# An antibody Fv against a Bacteroidota N-acetyltransferase

Target, an N-acetyltransferase from Bacteroidota: MKEAFNDIPLRNNKADNRFEMTFENYVSFIEYDQAGDTVSLLHTEVDPALEGKGVGTALVEKVLTEIEKREGKLIPLCPFVVAYIKRHPEWERLIVA

Starting Fv, numbered sequentially along each chain: VH: QVQLQESGPGLVAPSQSLSITCTVSGFSLKKFIVNWVRQPPGKGLEWLGMILGIRQTYYNSALKSRLSISKDNSKSQVFLKMNSLHTDDTARYYCARSVFLLYDYWGQGTTVTVSS VL: DIVLTQSPASLSASVGETVTITCRASGNIDDSVAWYQQKQGKSPQLLVYYNSDLEDGVPSRFSGSGSGTQYSLKINSLQPDDFGSYYCQHMYPRATFGGGTKLEIK

The predicted pose of the binder on its target:
């Protein structure tokens, strides 16, 4: 994760079931469903204008870290998250089906 | 050997309900996602829905009001129910296992004809 | 939901020829595309995933490419066993498939 994102807080928007972060006045998010201790990550949204800046990677990394911190389990259904975990297989420790 | 096999009614009248059973072997329904996909004669593939190992379900948004997916882990069976059938629901119905959004094993499919 | 438009709907080609099948997405899918082969009377089989990765056992004469909204499956040196239908898939929980391309051998 790039240094520029270190101090950007992750917000859990429970009303819309989204983990969010704001960078350059732009909200990026991952939509989720929650069932008990298990979080299904369904969709990632990063504006094309932020493409290539590492926002999506930072967002996924922050969300996975938050899930682990809460001792949660993960179902990775979002393609962006699936691709990230294939490149970073250490995160498979969170996965439940 | 991972296998999936569909069993369905063959012929069903319009306005009635369709029930299809997918019997699986070689993997646990507690650990894998099973999907339903259909294919009308001479046409393409249409995803209908899926059931997760934790029993959570997701459906094709255009068909959601008519679909129900459930399973019995002890019998290694997944069930598809579709209500209010139309002749357009005539298709070959497949169950398929998915891993990381890819359908790696498919059943042979079962043909359902909706006709008076 | 992303709509996938495949072209052509059908094509005829001779053994030994090279063909290309295209899949256009209604929005950017960031390489989240898979390709399936369906031989007549059989269930689909996975060929390519994540745009360009070949499934184990798939011959290297199959290749996927593209980016953004435009993706292609290329089949070099067509073999008799290659005829059938080909489908692209948006790799997404609520998956969508392209309309298919029927490949007929001349």
């Amino acid at each position: 994760m790039k240094e520029a994102f270190n101090d950007i807080p992750l917000r859990n928007n429970k009303a819309d079931n989204r983990f969010e972060m704001t960078f350059e006045n732009y909200v990026s998010f991952i939509e989720y469903d929650q069932a008990g201790d298990t979080v299904s990550l369904l969709h990632t949204e990063v504006d094309p204008a932020l493409e290539g800046k590492g926002v999506g990677t930072a967002l996924v990394e922050k969300v996975l870290t938050e899930i682990e911190k809460r001792e949660g389990k993960l179902i990775p259904l979002c393609p962006f998250v699936v691709a990230y975990i294939k490149r970073h297989p250490e995160w498979e420790r969170l996965i439940v089906a | 050997q991972v296998q999936l096999q569909e069993s369905g009614p063959g012929l069903v009248a319009p306005s009635q309900s369709l029930s299809i059973t997918c019997t699986v072997s070689g993997f646990s329904l507690k650990k894998f996602i099973v999907n339903w996909v259909r294919q009308p004669p001479g046409k393409g593939l249409e995803w209908l829905g899926m059931i997760l190992g934790i029993r959570q379900t997701y459906y094709n948004s255009a068909l959601k009001s008519r679909l129900s997916i459930s399973k019995d882990n002890s019998k290694s069976q997944v069930f598809l129910k579709m209500n209010s059938l139309h002749t357009d629901d005539t298709a070959r119905y497949y169950c398929a296992r998915s891993v990381f959004l890819l359908y790696d094993y498919w059943g042979q499919g079962t043909t359902v004809t909706v006709s008076s | 939901d992303i709509v996938l438009t495949q072209s052509p709907a059908s094509l005829s080609a001779s053994v030994g020829e090279t063909v290309t099948i295209t899949c256009r997405a209604s929005g950017n899918i960031d390489d989240s595309v898979a390709w399936y082969q369906q031989k007549q009377g059989k269930s689909p089989q996975l060929l390519v995933y994540y745009n360009s990765d070949l499934e184990d056992g798939v011959p290297s004469r199959f290749s996927g490419s593209g980016s953004g909204t435009q993706y292609s499956l290329k089949i070099n040196s067509l073999q008799p066993d290659d005829f059938g239908s080909y489908y692209c898939q948006h790799m997404y929980p609520r998956a969508t498939f392209g309309g298919g391309t029927k490949l007929e051998i001349k």

All structures were computer models, and every effect on binding was predicted from their interfaces rather than measured.

## The loops facing target Ile75 and Val82

Step 1 made VH I33H in CDR-H1, where the isoleucine only grazed target Leu77. The variant was expected to be a weaker binder. His33 packed against target Ile75 and VH Gln56 reached target Asp33, but VH Met50 lost target Leu77 and VH Leu52 lost Ile75. The polar ring may have displaced better-suited hydrophobic neighbours.

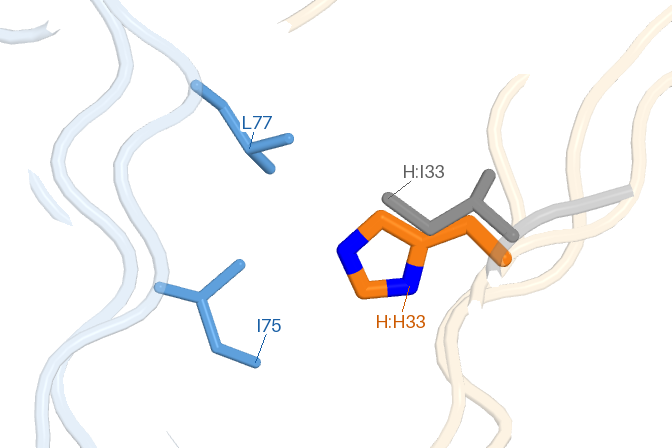
VH I33H near target Ile75 and Leu77, with the old side chain gray, the new one orange and target residues blue. Each close-up shows one of several predicted models, with close polar atoms joined by dashes; some don't hold up in repeat predictions, and the text doesn't count them.

Step 2 combined VH F100L + VL D30Y. Phe100, in CDR-H3, had packed against target Pro76, Val82 and Ile95, while Asp30, in CDR-L1, had no steady contact. The pair was predicted to be beneficial and became the baseline. Leu100 only brushed Pro76 and Val82, and Tyr30 packed on target Phe80. The new aromatic contact may have outweighed the lost packing, but neither mutation was tested alone.

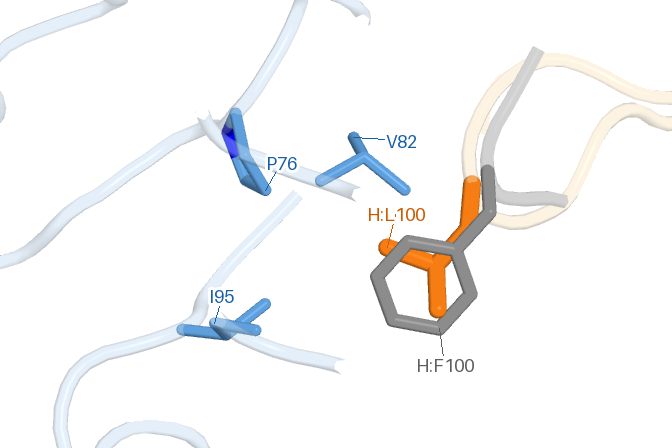
VH F100L beside target Pro76, Val82 and Ile95.

Step 3 tried VH G53W in CDR-H2, at a glycine whose backbone hydrogen-bonded to that of target Ala97. A large loss was predicted. Trp53 packed on target Ile75 and Val96, but both it and VH Ile54 lacked the earlier backbone bonds to Ala97. Such pairing needs a close approach, which the bulky indole probably prevented.

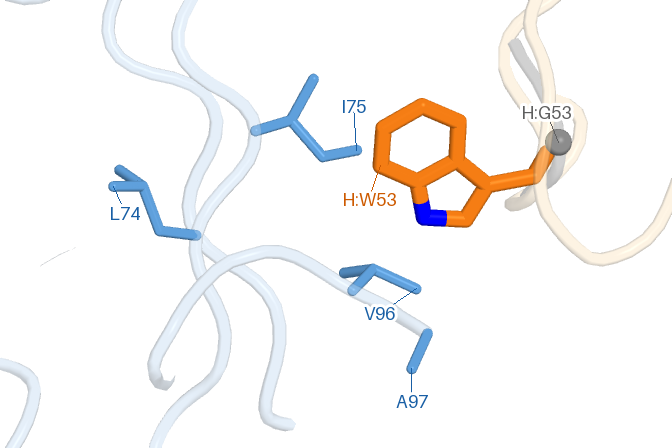
VH G53W among target Leu74, Ile75, Val96 and Ala97.

## The surface around target Leu77 and Pro79

Step 4 introduced VL Y92D in CDR-L3. The tyrosine had packed on target His43, Cys78 and Pro79, with hydrogen bonds to His43 and the backbone of target Thr44. This design was expected to be a stronger binder and replaced the baseline. Asp92 kept only the His43 bond and the Pro79 packing. A compact carboxylate may have suited the histidine, though the contacts alone did not explain the gain.

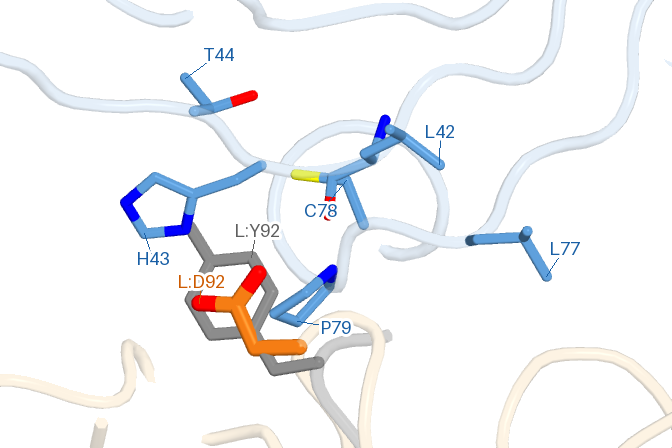
VL Y92D near target His43, Thr44, Cys78 and Pro79.

In step 5, VH L52T replaced a CDR-H2 leucine that lay against target Ile75 and Leu77. The mutation was predicted to be deleterious. Thr52 made only faint contact with Ile75, and VH Ile54 lost its backbone bond to target Ala97, although VH Gln56 gained a hydrogen bond to target Ser40. Threonine was probably too short and polar to cover this hydrophobic patch.

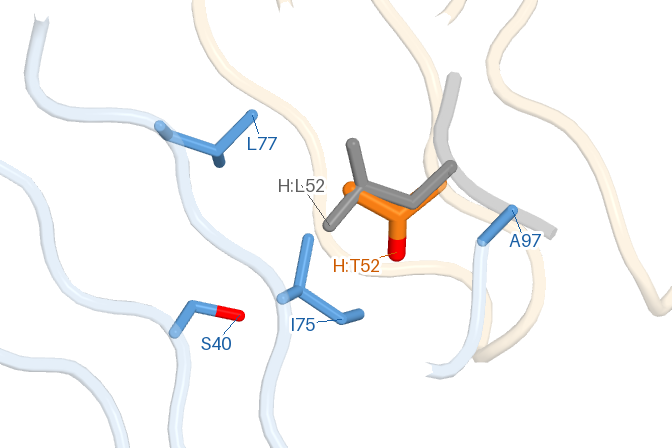
VH L52T with target Ser40, Ile75, Leu77 and Ala97.

Step 6 paired VH I33V + VH L101Y. Ile33 had been at the fringe of target Leu77, whereas Leu101, in CDR-H3, packed on target Leu77, Pro79 and Val82. The result was expected to be a much weaker binder. Val33 had no steady contact. Tyr101 hydrogen-bonded to the backbone of target Pro76 and packed on Pro76, Leu77 and Val82, but left Pro79. VH Met50 and Ile54 also lost packing. The larger ring may have wedged the surfaces apart, although the valine could have contributed.

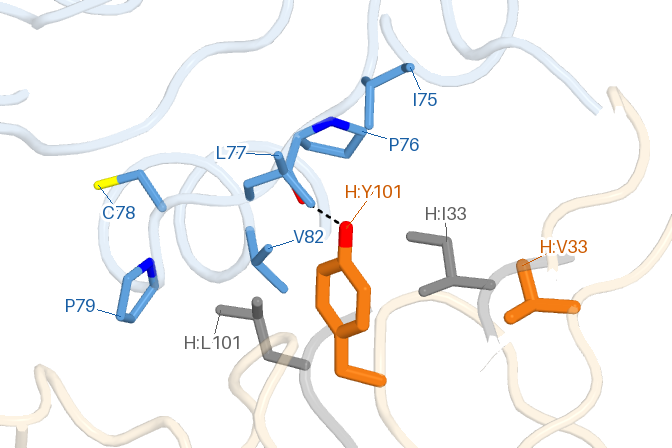
VH L101Y and VH I33V near target Ile75, Pro76, Leu77, Pro79 and Val82.

## CDR-H2 and the VL contacts

Step 7 made VH I54W + VL Y30R. Ile54 had packed on target Thr38 and Ile75 and paired its backbone with target Ala97. Tyr30 had packed on target Phe80 and, in this baseline, hydrogen-bonded to target Glu51. The prediction was a large loss. The Fv adopted a different pose, with Trp54 against target Arg93 and Arg30 in a salt bridge with target Asp33. These contacts apparently could not replace the original fit, and either mutation might have caused the move.

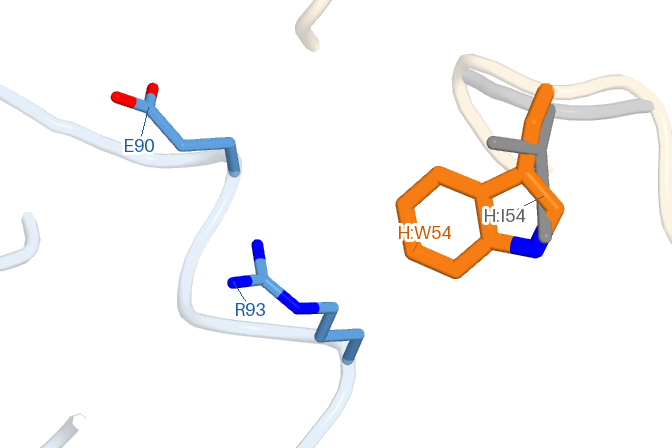
VH I54W near target Glu90 and Arg93, with the old binder laid onto the new pose.

Step 8, VL Y50F, removed the hydroxyl from a CDR-L2 tyrosine resting on target Val82 and Lys86. It was predicted to be neutral, so the baseline kept tyrosine. Phe50 packed on both residues and on target Ala83, while VH Tyr58 lost contact with target Leu77. The ring seemed to supply most of what this helical surface needed.

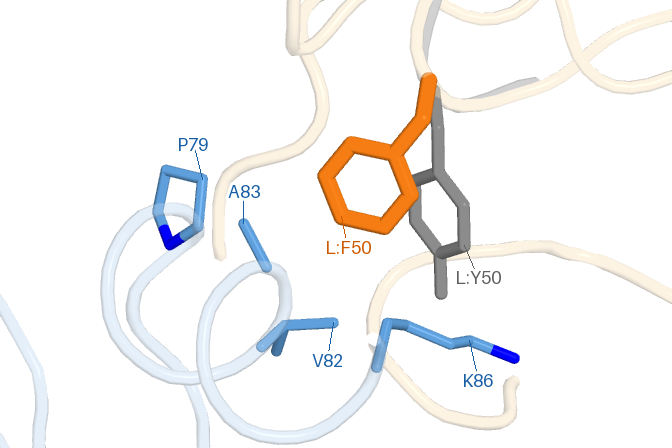
VL Y50F against target Pro79, Val82, Ala83 and Lys86.

Step 9 tested VH Y58I + VH L101A. Tyr58, in CDR-H2, had hydrogen-bonded to target Asp33 and packed on target Leu42 and Leu77, and Leu101 had covered target Leu77, Pro79 and Val82. The double mutant was expected to be a far weaker binder. Ile58 scarcely reached the two target leucines and could not bond to Asp33, while Ala101 had no steady contact. Both mutations stripped packing from Leu77, a likely cause, though their shares were not separated.

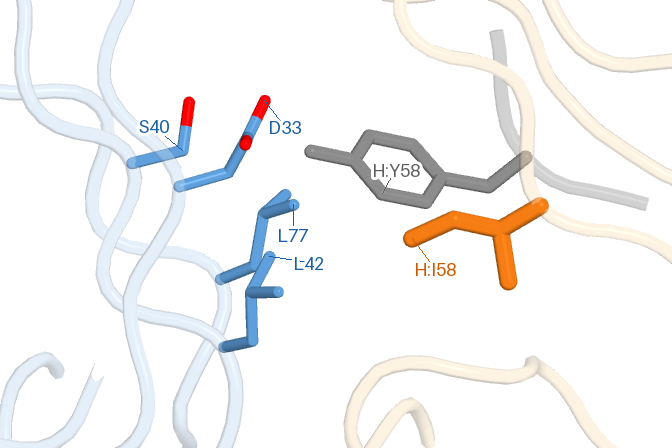
VH Y58I with target Asp33, Ser40, Leu42 and Leu77.

Step 10 was VL P93Y, at a CDR-L3 proline that packed on target Leu42 and Leu77. It brought a predicted gain and was carried forward. Tyr93 touched the same leucines, VH Tyr58 added packing on target Asp33, and VH Met50 lost Leu77. The broad ring may have covered the leucines more fully than proline had.

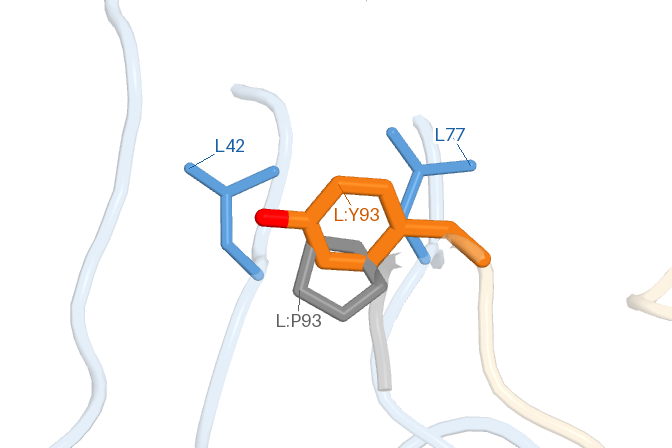
VL P93Y beside target Leu42 and Leu77.

## The rim and the patch at target Ile75

Step 11 joined VH F32Y + VL E55A. Phe32, in CDR-H1, had only skimmed target Ala97, and Glu55, in CDR-L2, had no steady contact. Together they were predicted to be neutral and were not kept. Tyr32 still skimmed Ala97, Ala55 remained out of contact, and VH Met50 regained target Leu77. Both positions were probably too peripheral to matter much.

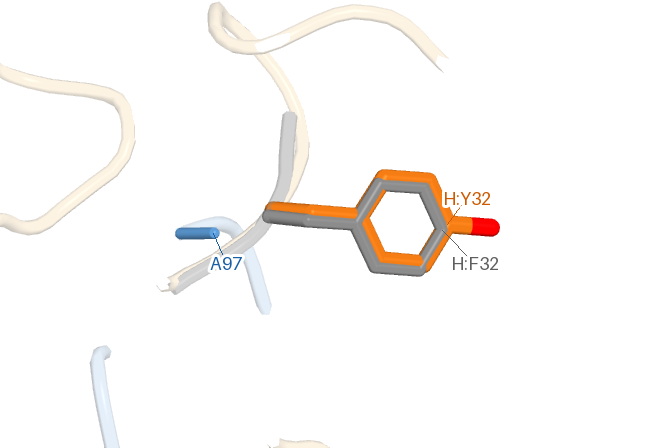
VH F32Y near target Ala97.

Step 12 made VH Q56S + VL I29L. Gln56, in CDR-H2, had lightly touched target Asp33, while Ile29, in CDR-L1, had no stable partner on the target. Neither gain nor loss was predicted, and the baseline stood. Neither new residue held a contact. VH Met50 picked up target Leu77, and VL Tyr50 lost packing on target Ala83. The glutamine's glancing contact appeared dispensable.

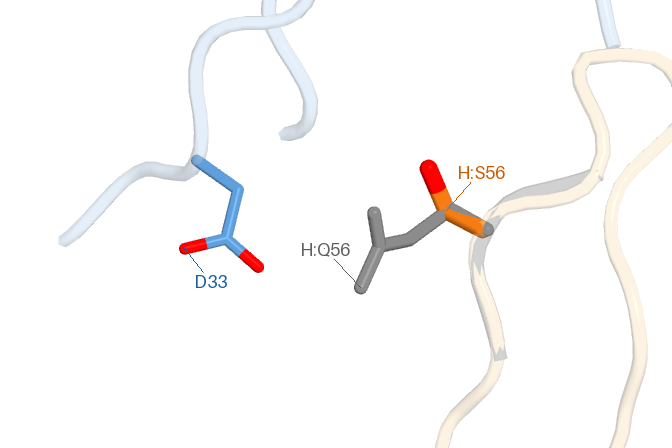
VH Q56S near target Asp33.

Step 13 combined VH L52Y + VL D92F. Leu52 had packed on target Ile75 and Leu77, and Asp92 on target Pro79. The pair was predicted to be strongly deleterious. Both rings kept those contacts, and Tyr52 added packing and a hydrogen bond with target Ser40. VH Lys31 reached target Ala97 and VH Met50 reached Leu77. However, VH Gly53 lost its backbone bond to Ala97, and VH Ile54 came off target Thr38 and Ile75. The ring at VH 52 may have pushed CDR-H2 out of place, though losing Asp92 could also have hurt.

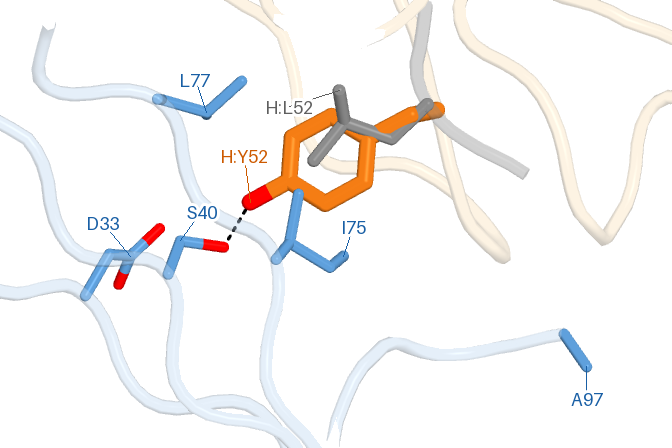
VH L52Y among target Asp33, Ser40, Ile75, Leu77 and Ala97.

Step 14 tried VL I29L alone, again at an isoleucine with no steady target contact. Predicted binding was about the same, and the baseline was retained. Leu29 also stayed clear of the target, while VH Leu101 added a contact with target Cys78. This suggested that step 12 had combined two neutral mutations rather than opposing effects.

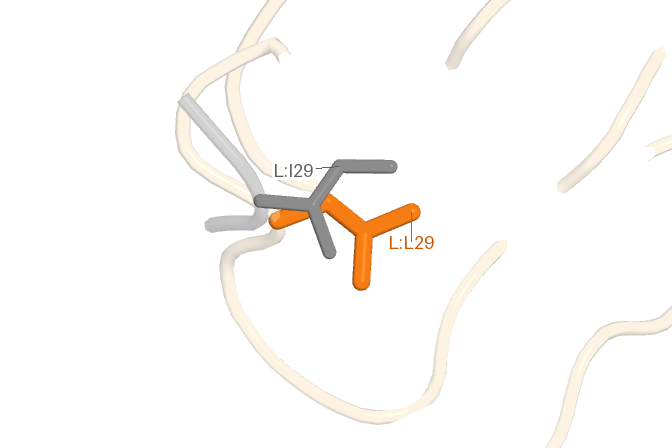
VL I29L, with no target residue close enough to be drawn.

Step 15 made VH L52F + VL D92M, again replacing the leucine on target Ile75 and Leu77 and the aspartate on target Pro79. A large predicted loss followed. The new side chains kept those partners and VH Lys31 touched target Ala97, but VH Gly53 and Ile54 lost the same contacts as in step 13. The repetition pointed to aromatic bulk at VH 52, although both variants also removed Asp92, so neither position was isolated.

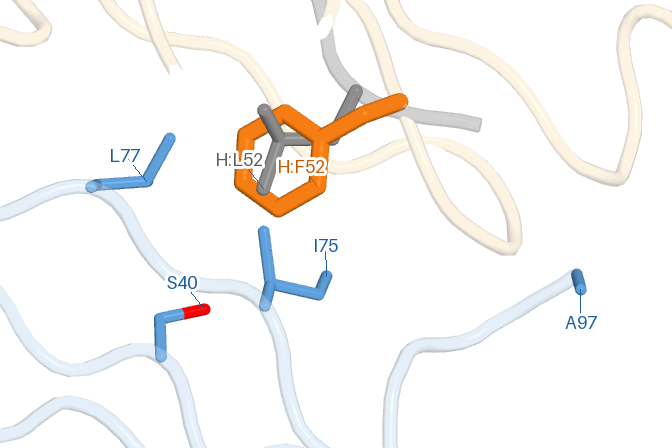
VH L52F with target Ser40, Ile75, Leu77 and Ala97.

## The whole interface

The best design was the baseline from step 10, carrying VH F100L + VL D30Y + VL Y92D + VL P93Y. It was expected to be a much stronger binder than the starting Fv, and its interface was modelled with confidence.

Final sequence: VH: QVQLQESGPGLVAPSQSLSITCTVSGFSLKKFIVNWVRQPPGKGLEWLGMILGIRQTYYNSALKSRLSISKDNSKSQVFLKMNSLHTDDTARYYCARSVLLLYDYWGQGTTVTVSS VL: DIVLTQSPASLSASVGETVTITCRASGNIYDSVAWYQQKQGKSPQLLVYYNSDLEDGVPSRFSGSGSGTQYSLKINSLQPDDFGSYYCQHMDYRATFGGGTKLEIK

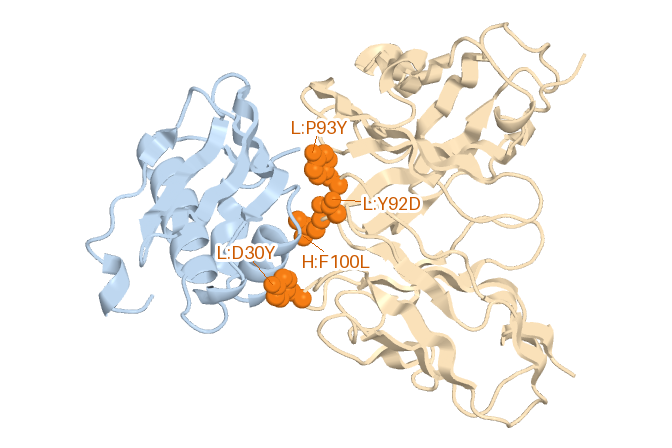
The whole final complex, with the target pale blue, the binder pale orange and side chains that differ from the start as orange spheres.

The predictions favored close-fitting hydrophobic cover around target Leu77. Leucine at VH 52 spanned target Ile75 and Leu77, and leucine at VH 101 reached target Leu77, Pro79 and Val82. Tyrosines at VH 58 and VL 93 covered target Leu42 and Leu77, the former also bonding to target Asp33. Glycine at VH 53 and isoleucine at VH 54 paired with the backbone of target Ala97, with the isoleucine packing on target Thr38 and Ile75.

On the VL side, the models favored aspartate over tyrosine at position 92, beside target Pro79, and either tyrosine or phenylalanine at position 50, against target Val82, Ala83 and Lys86. In the final model, VL Tyr30 hydrogen-bonded to target Glu51, and VL Asp53 formed a salt bridge with target Lys86, although that aspartate was never varied.

The predictions argued against histidine at VH 33, threonine at VH 52 and tryptophan at VH 53. With less certainty, because the mutations came in pairs, they also disfavored aromatic rings at VH 52, 54 and 101 and smaller side chains at VH 58 and 101. Above all, they favored preserving the Ala97 backbone pairing and the packing around it over adding new contacts at their expense.